The binder covered a patch of a bacterial polymerase beta nucleotidyltransferase domain-containing protein where a helix with acidic side chains runs into a loop of leucine, proline and tyrosine. Nearby loops and another helix added polar and charged groups around it.

Target sequence: MSADTAFGLSPSTLQKIRDTLAQHPHVERAVVYGSRAKGNYRPGSDIDLTLHAAADAQIDHRELGDILDEIDELLLPYTVDLSVFDQLSNAELREHIERVGKVLYVRGEGVA

Starting binder: QSKEEKIYEAVKNIKDPYEKLVFKIEAARNPRGIFEEEREELEKKVEEMNKKLSKEELKELRKSAKKKLRELGLIQ

Co-folded model of the target and the binder:
């Protein structure tokens, strides 16, 4: 892995997403899955992103909508598909994420 | 005429640089791949635009961009 870009996204794009997530203390971790995690993405591929809640917290549908709205207001030229991992009803999707997912953000660590 | 061709034609007719920028952003999300080599430049321009425009002004530009895309049959 080179030291240039992660997930096929610029450092600036990644930092904007991370800064947005950092505004939400209920979010412990964010994981990219799908083509950008597997490395077979196209330049315009969606950003498939799932959130893990902090211990003793929940990310309810209102907060998820707020986060999505905040990311949308960044006016990034990408579509972001945002979910909460523990709320996913599709077991095969959860298994996929566990197998191929890669961490984009961890609350309070040097990733920020 | 392809979706990409319609978008390029529409961009030529937008004179205001902020309106053009927001239109390109909204279009880049549909269809995917358009303006691929410009994505980083678009992001830089958006950062500069955000320093100069209010949230309400940005909301109006986004409405206008989506209206143009809808009129072209590119979104619902």
């Amino acid at each position: 892995m080179s030291a240039d870009t992660a997930f096929g996204l610029s450092p600036s794009t990644l930092q904007k997403i991370r800064d947005t997530l950092a505004q939400h203390p209920h979010v412990e971790r964010a994981v990219v899955y799908g083509s950008r995690a597997k490395g077979n993405y196209r330049p315009g591929s969606d950003i498939d992103l799932t959130l893990h809640a902090a211990a003793d917290a929940q990310i309810d549908h209102r907060e998820l909508g707020d986060i999505l709205d905040e990311i949308d207001e960044l006016l990034l030229p990408y579509t972001v598909d945002l979910s909460v991992f523990d709320q996913l009803s599709n077991a095969e999707l959860r298994e996929h994420i566990e197998r191929v997912g890669k961490v984009l953000y961890v609350r309070g660590e040097g990733v920020a | 005429q392809s979706k990409e061709e319609k978008i390029y034609e529409a961009v030529k007719n937008i004179k205001d640089p902020y309106e053009k920028l927001v239109f390109k952003i909204e279009a880049a999300r549909n269809p995917r791949g358009i303006f691929e080599e410009e994505r980083e430049e678009l992001e830089k321009k958006v950062e500069e635009m955000n320093k100069k425009l209010s949230k309400e002004e940005l909301k109006e530009l986004r409405k206008s961009a989506k209206k143009k895309l809808r009129e072209l049959g590119l979104i619902q």

At the start, the binder's Ile25, Ala28 and Val46 lay against the target's Leu75 to Pro77 stretch. Binder Arg29 and Arg62 paired with target Asp72, and binder Arg32 with target Asp46. All structures and outcomes here came from comparing computer predictions, with nothing measured. Every change was made to the binder, each time on the best design so far.

## Variant 1: positions 32 and 62

Changing Arg32 to His and Arg62 to Tyr reduced predicted binding. The arginines had formed salt bridges with the target's Asp46 and Asp72, respectively, and neither replacement is normally charged. Lost charge pairing is a plausible cause, but the variant could not be placed reliably on the target, and neither change could be singled out.

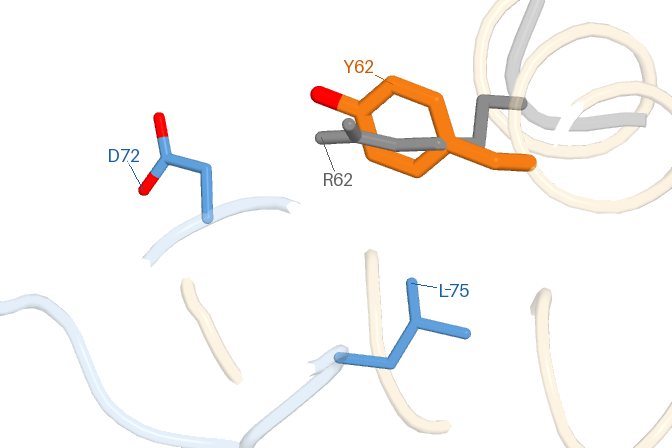
Binder Arg62 to Tyr beside target Asp72 and Leu75, with the old side chain gray, the new one orange and the target's residues blue. Each close-up shows one of several predicted models, with close polar atoms joined by dashes; some don't hold up in repeat predictions, and the text doesn't count them.

## Variant 2: position 29

Arg29 to Lys was computed to be unfavorable. From the binder's second helix, arginine had made a salt bridge with target Asp72 and hydrogen bonds to the target backbone at Asp72 and Leu76. Lysine keeps the charge but lacks the flat guanidinium group that can span several acceptors. That probably mattered, although the variant's position on the target was uncertain.

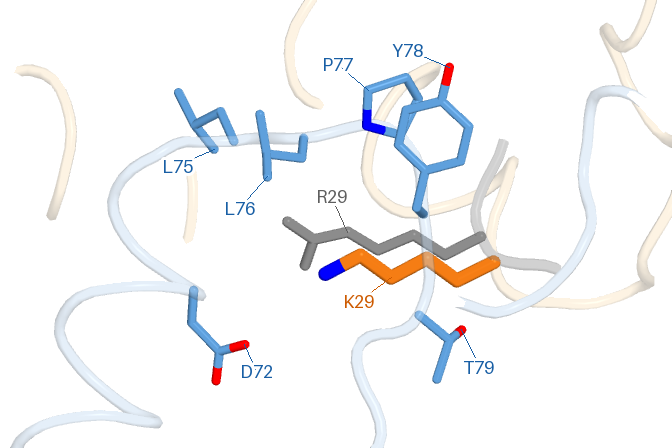
Binder Arg29 to Lys, with target Asp72 and Leu75 through Thr79.

## Variant 3: positions 29 and 32

Arg29 to Phe together with Arg32 to Phe gave a large predicted loss. Phenylalanine can supply neither the salt bridges to target Asp72 and Asp46 nor side-chain hydrogen bonds to the backbone. No dependable bound arrangement emerged to show where the rings went.

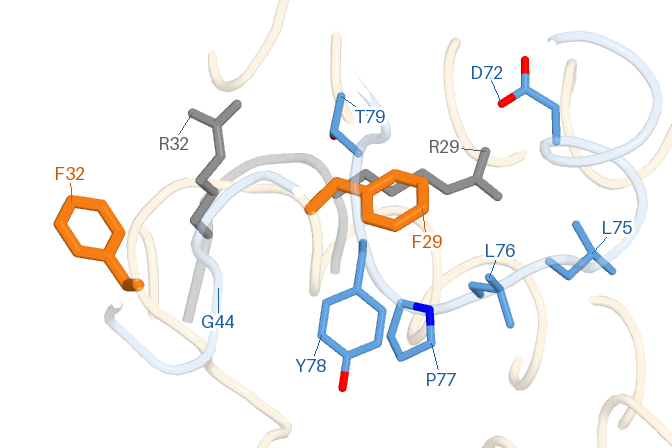
Binder Arg29 to Phe and Arg32 to Phe, near target Asp46, Asp72 and Leu75 through Thr79.

## Variant 4: position 32

With Arg32 to Asn, predicted binding was essentially unchanged. This binder loop residue gave up its salt bridge to target Asp46 and found no lasting partner. The bridge therefore looked dispensable, hinting that positions 62 and 29 mattered more in the earlier pairs. The change was not kept.

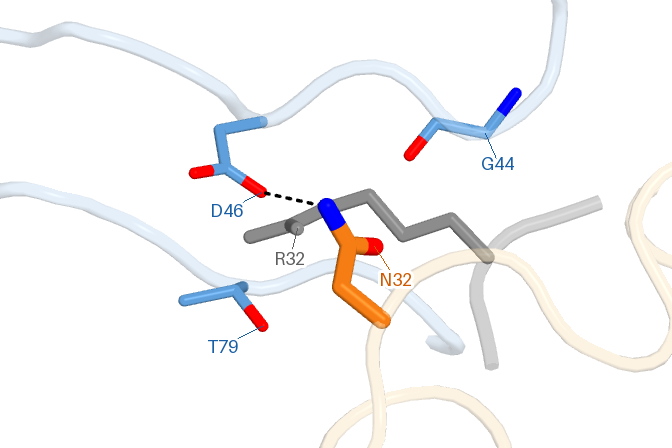
Binder Arg32 to Asn, with target Gly44, Asp46 and Thr79.

## Variant 5: position 29

Arg29 to Tyr sharply reduced predicted binding. The modelled complex was too uncertain to read new contacts from. A rigid, neutral ring presumably could not stand in for arginine against target Asp72 and the neighboring backbone, even with a hydroxyl to offer.

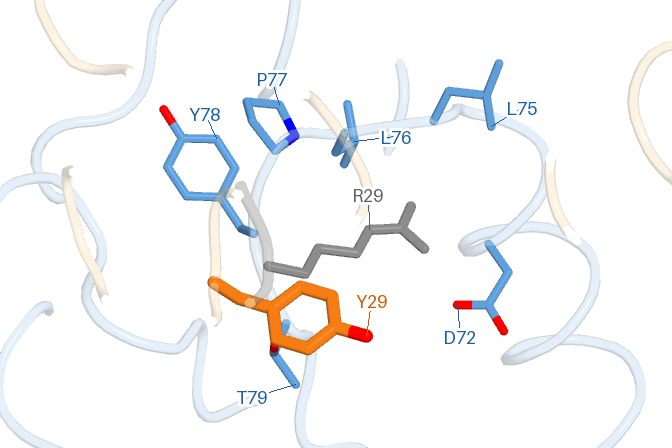
Binder Arg29 to Tyr, with target Asp72 and Leu75 through Thr79.

## Variant 6: positions 43 and 46

A predicted loss followed Glu43 to Tyr and Val46 to Met, both in the third helix. Glu43 had hydrogen bonded to target Thr13 and rested on target Pro77, while Val46 touched target Leu75. The larger replacements may have crowded that loop, but without a trustworthy placement this remained a guess.

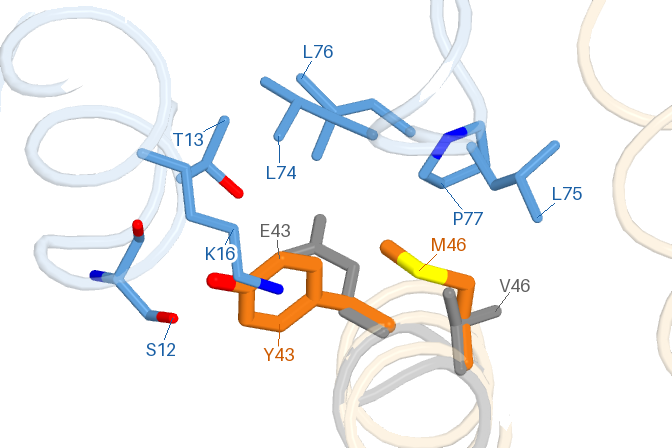
Binder Glu43 to Tyr and Val46 to Met, overlaid on the earlier design's pose near target Thr13, Leu75 and Pro77.

## Variant 7: positions 50 and 62

Asn50 to Glu with Arg62 to Gln greatly improved predicted binding. In the third helix, Asn50 had only grazed target Leu75, whereas glutamate formed a salt bridge with target Lys16. In the fourth, Gln62 stayed against target Leu75 and replaced arginine's salt bridge with hydrogen bonds to the side chain and backbone of target Asp72.

The new charge pair, the fit of the shorter amide, or both could explain the gain. The two changes were carried forward together in the best design so far.

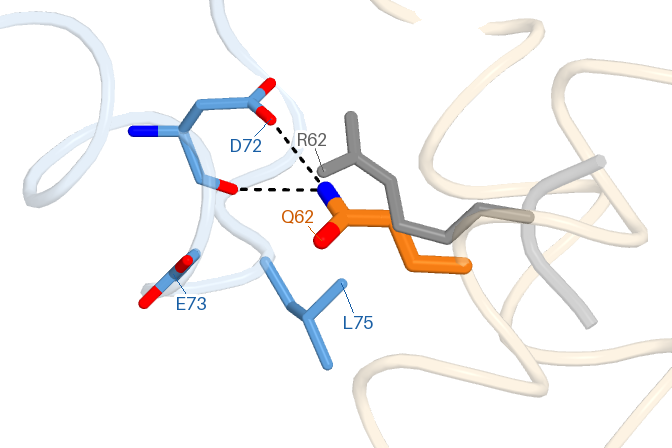
Binder Arg62 to Gln, with target Asp72, Glu73 and Leu75.

## Variant 8: position 36

Glu36 to Phe came out as unfavorable in the computation. Early in the third helix, glutamate had paired with the target's Arg42 and lain against its Pro43 and Gly44. The ring still touched Arg42 and Gly44 but made no salt bridge, and binder Arg29 lost a backbone hydrogen bond to target Thr79. The added bulk may have disturbed the fit beyond its own site.

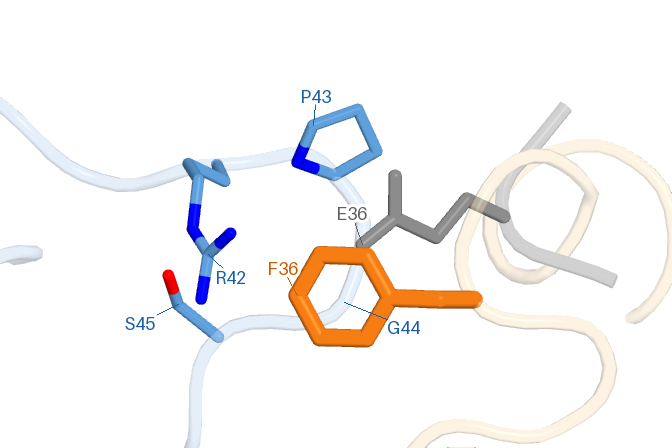
Binder Glu36 to Phe, with target Arg42 through Ser45.

## Variant 9: position 25

Predicted binding fell steeply with Ile25 to Arg. This second-helix isoleucine had nestled against target Leu75 and Pro77, and the variant had no convincing docked position. Burying a charge against nonpolar side chains is costly, which is the likely explanation.

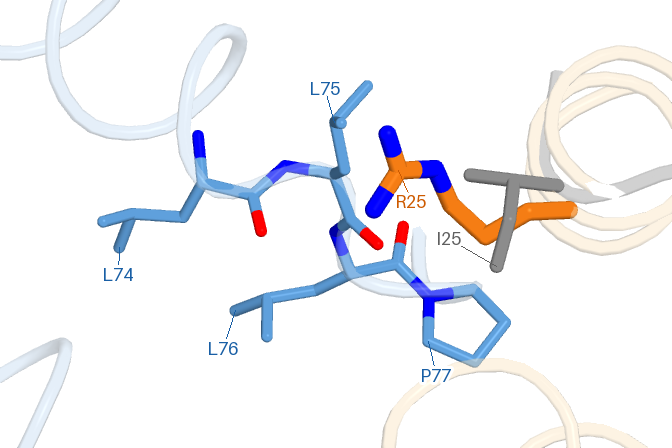
Binder Ile25 to Arg, overlaid on the earlier design's pose beside target Leu74 through Pro77.

## Variant 10: positions 22 and 29

Val22 to Ile plus Arg29 to Lys produced a predicted loss. Isoleucine made fuller contact with target Leu75 than valine had, and binder Leu58 joined it there. Lys29 retained the links to the target's Asp72 side chain and Thr79, but lost the hydrogen bonds to its Asp72 and Leu76 backbone and the contact with its Tyr78. As in variant 2, charge alone seemed insufficient.

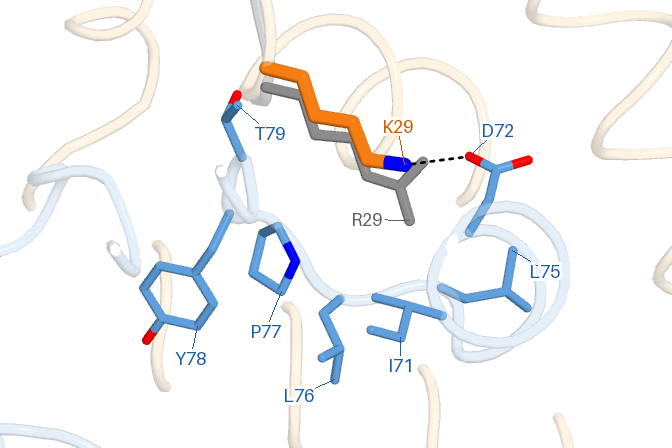
Binder Arg29 to Lys, with target Ile71, Asp72 and Leu75 through Thr79.

## Variant 11: position 47

Glu47 to Tyr was computed to be strongly unfavorable. The third-helix glutamate had hydrogen bonded to target Ser12, while tyrosine held no consistent contact. Binder Leu58 again reached target Leu75. A bulky ring may suit this polar edge poorly, though the contacts hardly explained so large a drop.

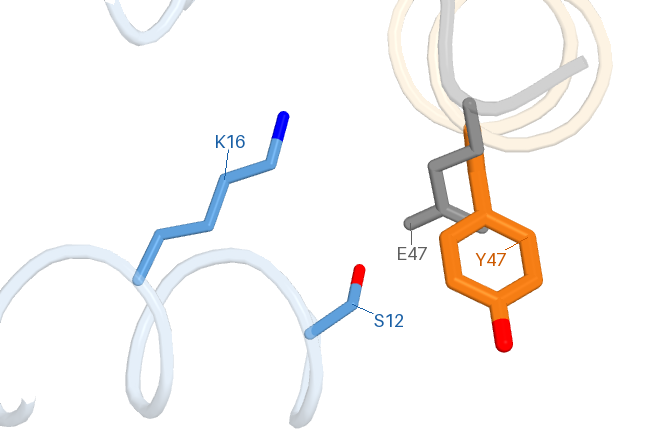
Binder Glu47 to Tyr, with target Ser12 and Lys16.

## Variant 12: positions 29 and 46

Combining Arg29 to Lys with Val46 to Ala greatly reduced predicted binding. Lysine kept only the salt bridge to target Asp72, and alanine scarcely reached target Leu75. New contacts from binder Glu43 to target Ser10 and binder Leu58 to target Leu75 did not compensate. Thinner hydrophobic packing at position 46 probably compounded the loss of arginine's hydrogen bonds.

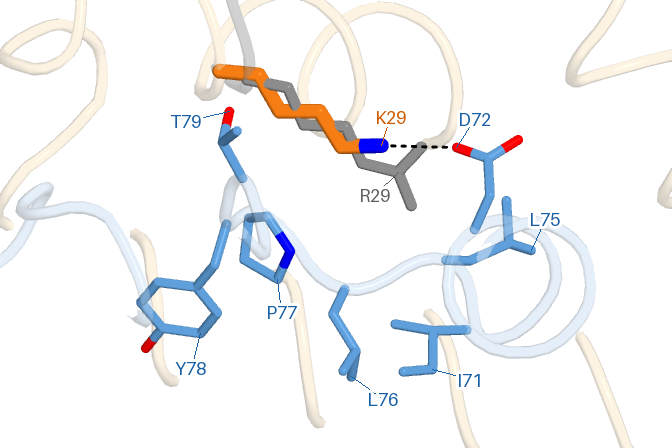
Binder Arg29 to Lys, shown against target Ile71, Asp72 and Leu75 through Thr79.

## Variant 13: positions 36 and 59

Glu36 to Lys and Lys59 to Arg left predicted binding about the same. Position 36 lost its salt bridge to target Arg42 and merely brushed target Pro43. In the fourth helix, Arg59 preserved a salt bridge to target Glu73 and added packing there. Either the effects cancelled or neither mattered much, and the pair was not retained.

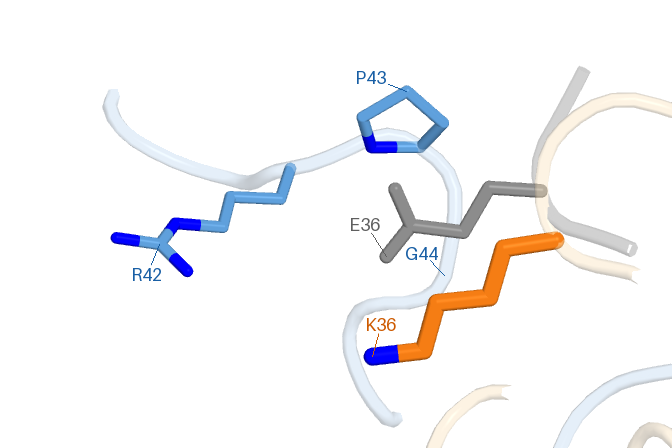
Binder Glu36 to Lys, with target Arg42, Pro43 and Gly44.

## Variant 14: positions 43 and 66

Glu43 to Asp with Lys66 to Met brought a large predicted loss. Aspartate still touched the target's Thr13 and Pro77 and gained a hydrogen bond to its Ser10, but let go of its Tyr78. Methionine, in the fourth helix, lost lysine's salt bridge to target Asp72. Among other shifts, binder Glu47 parted from target Ser12. This variant alone could not divide the blame between the changes.

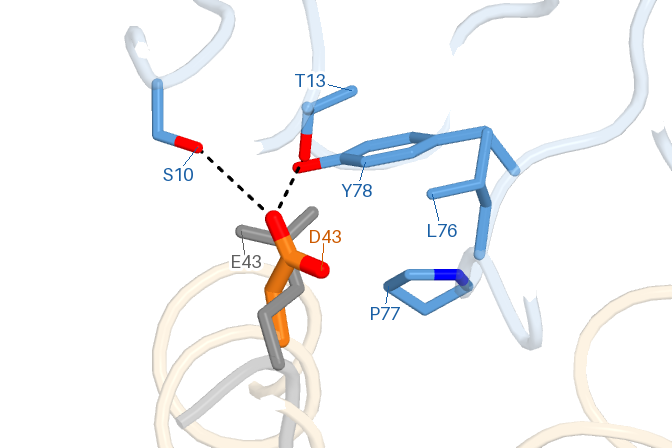
Binder Glu43 to Asp, with target Ser10, Thr13, Pro77 and Tyr78.

## Variant 15: position 43

Glu43 to Ala yielded a predicted gain. Alanine gave up hydrogen bonds to the target's Thr13 and Tyr78 but stayed on its Pro77. Binder Glu40 took over bonding to Tyr78, and binder Leu42 met Pro77 as binder Ala28 left it.

A small, helix-favoring residue may have let these neighbors settle while avoiding the cost of partly burying a carboxylate. This became the best design so far.

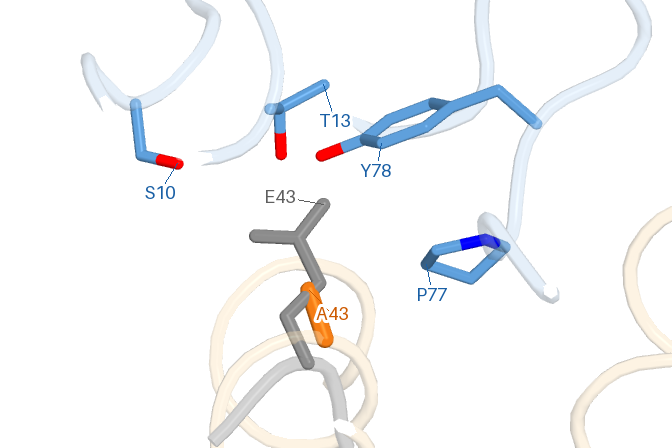
Binder Glu43 to Ala, with target Ser10, Thr13, Pro77 and Tyr78.

## Variant 16: position 66

On its own, Lys66 to Met reduced predicted binding. The salt bridge to target Asp72 vanished, and binder Arg29 and Gln62 each lost hydrogen bonding to that residue. Binder Glu26 no longer sat close to the like-charged Asp72, but any relief was apparently too small. The lysine seemed to steady the whole polar network, so its removal likely contributed in variant 14 too.

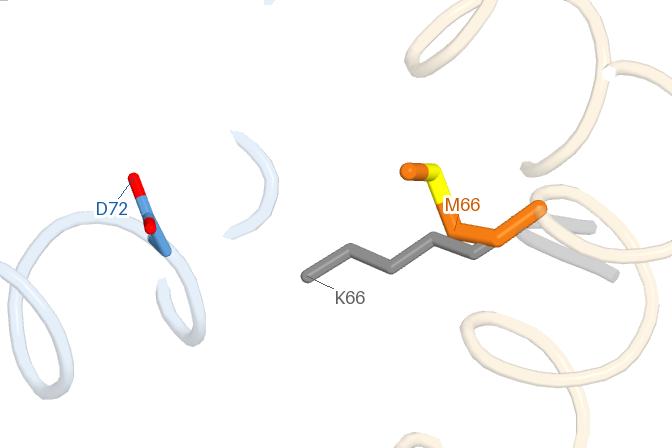
Binder Lys66 to Met, with target Asp72.

## Variant 17: position 47

Glu47 to Thr was computed to be roughly neutral. Threonine traded the hydrogen bond to target Ser12 for one to target Lys16, and binder Val22 came against target Leu75. Unlike tyrosine, this small polar residue stayed engaged, which may be why it was tolerated. It was not adopted.

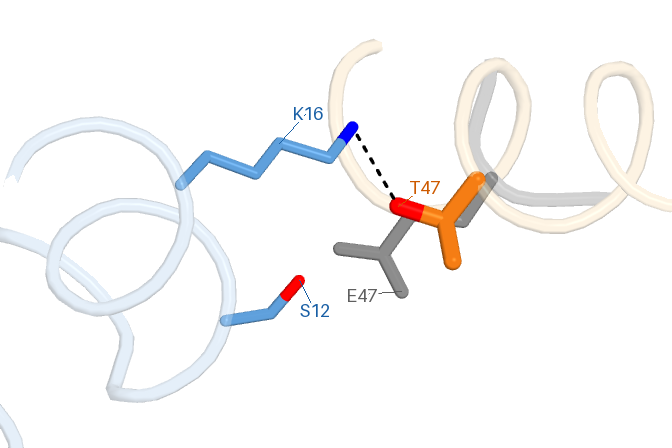
Binder Glu47 to Thr, with target Ser12 and Lys16.

## What the target wanted

The best design overall was variant 15, carrying Glu43 to Ala, Asn50 to Glu and Arg62 to Gln. Its predicted binding was greatly improved over the start, and its interface was modelled with confidence.

Final binder: QSKEEKIYEAVKNIKDPYEKLVFKIEAARNPRGIFEEEREELAKKVEEMEKKLSKEELKELQKSAKKKLRELGLIQ

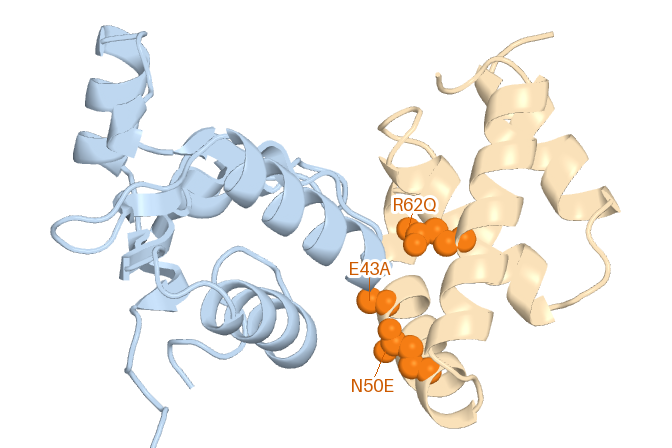
The final complex, with the target pale blue, the binder pale orange and the side chains that differ from the start as orange spheres.

The predictions favored nonpolar cover for the target's Leu75 and Pro77, supplied by binder Ile25, Leu42, Val46 and a small Ala43. Around target Asp72 they favored binder Arg29, which also reached the target backbone, and a positive Lys66. Binder Gln62 at that same aspartate and Glu50 opposite target Lys16 were favored as a pair. The edges were more forgiving: binder position 32 accepted asparagine, and 47 accepted threonine.

The computed outcomes argued against lysine or aromatic residues at binder position 29, arginine at 25, removing the charge at 66, and bulky rings at 36 or 47. Resizing Val46 also looked risky, although it was only tried alongside other changes.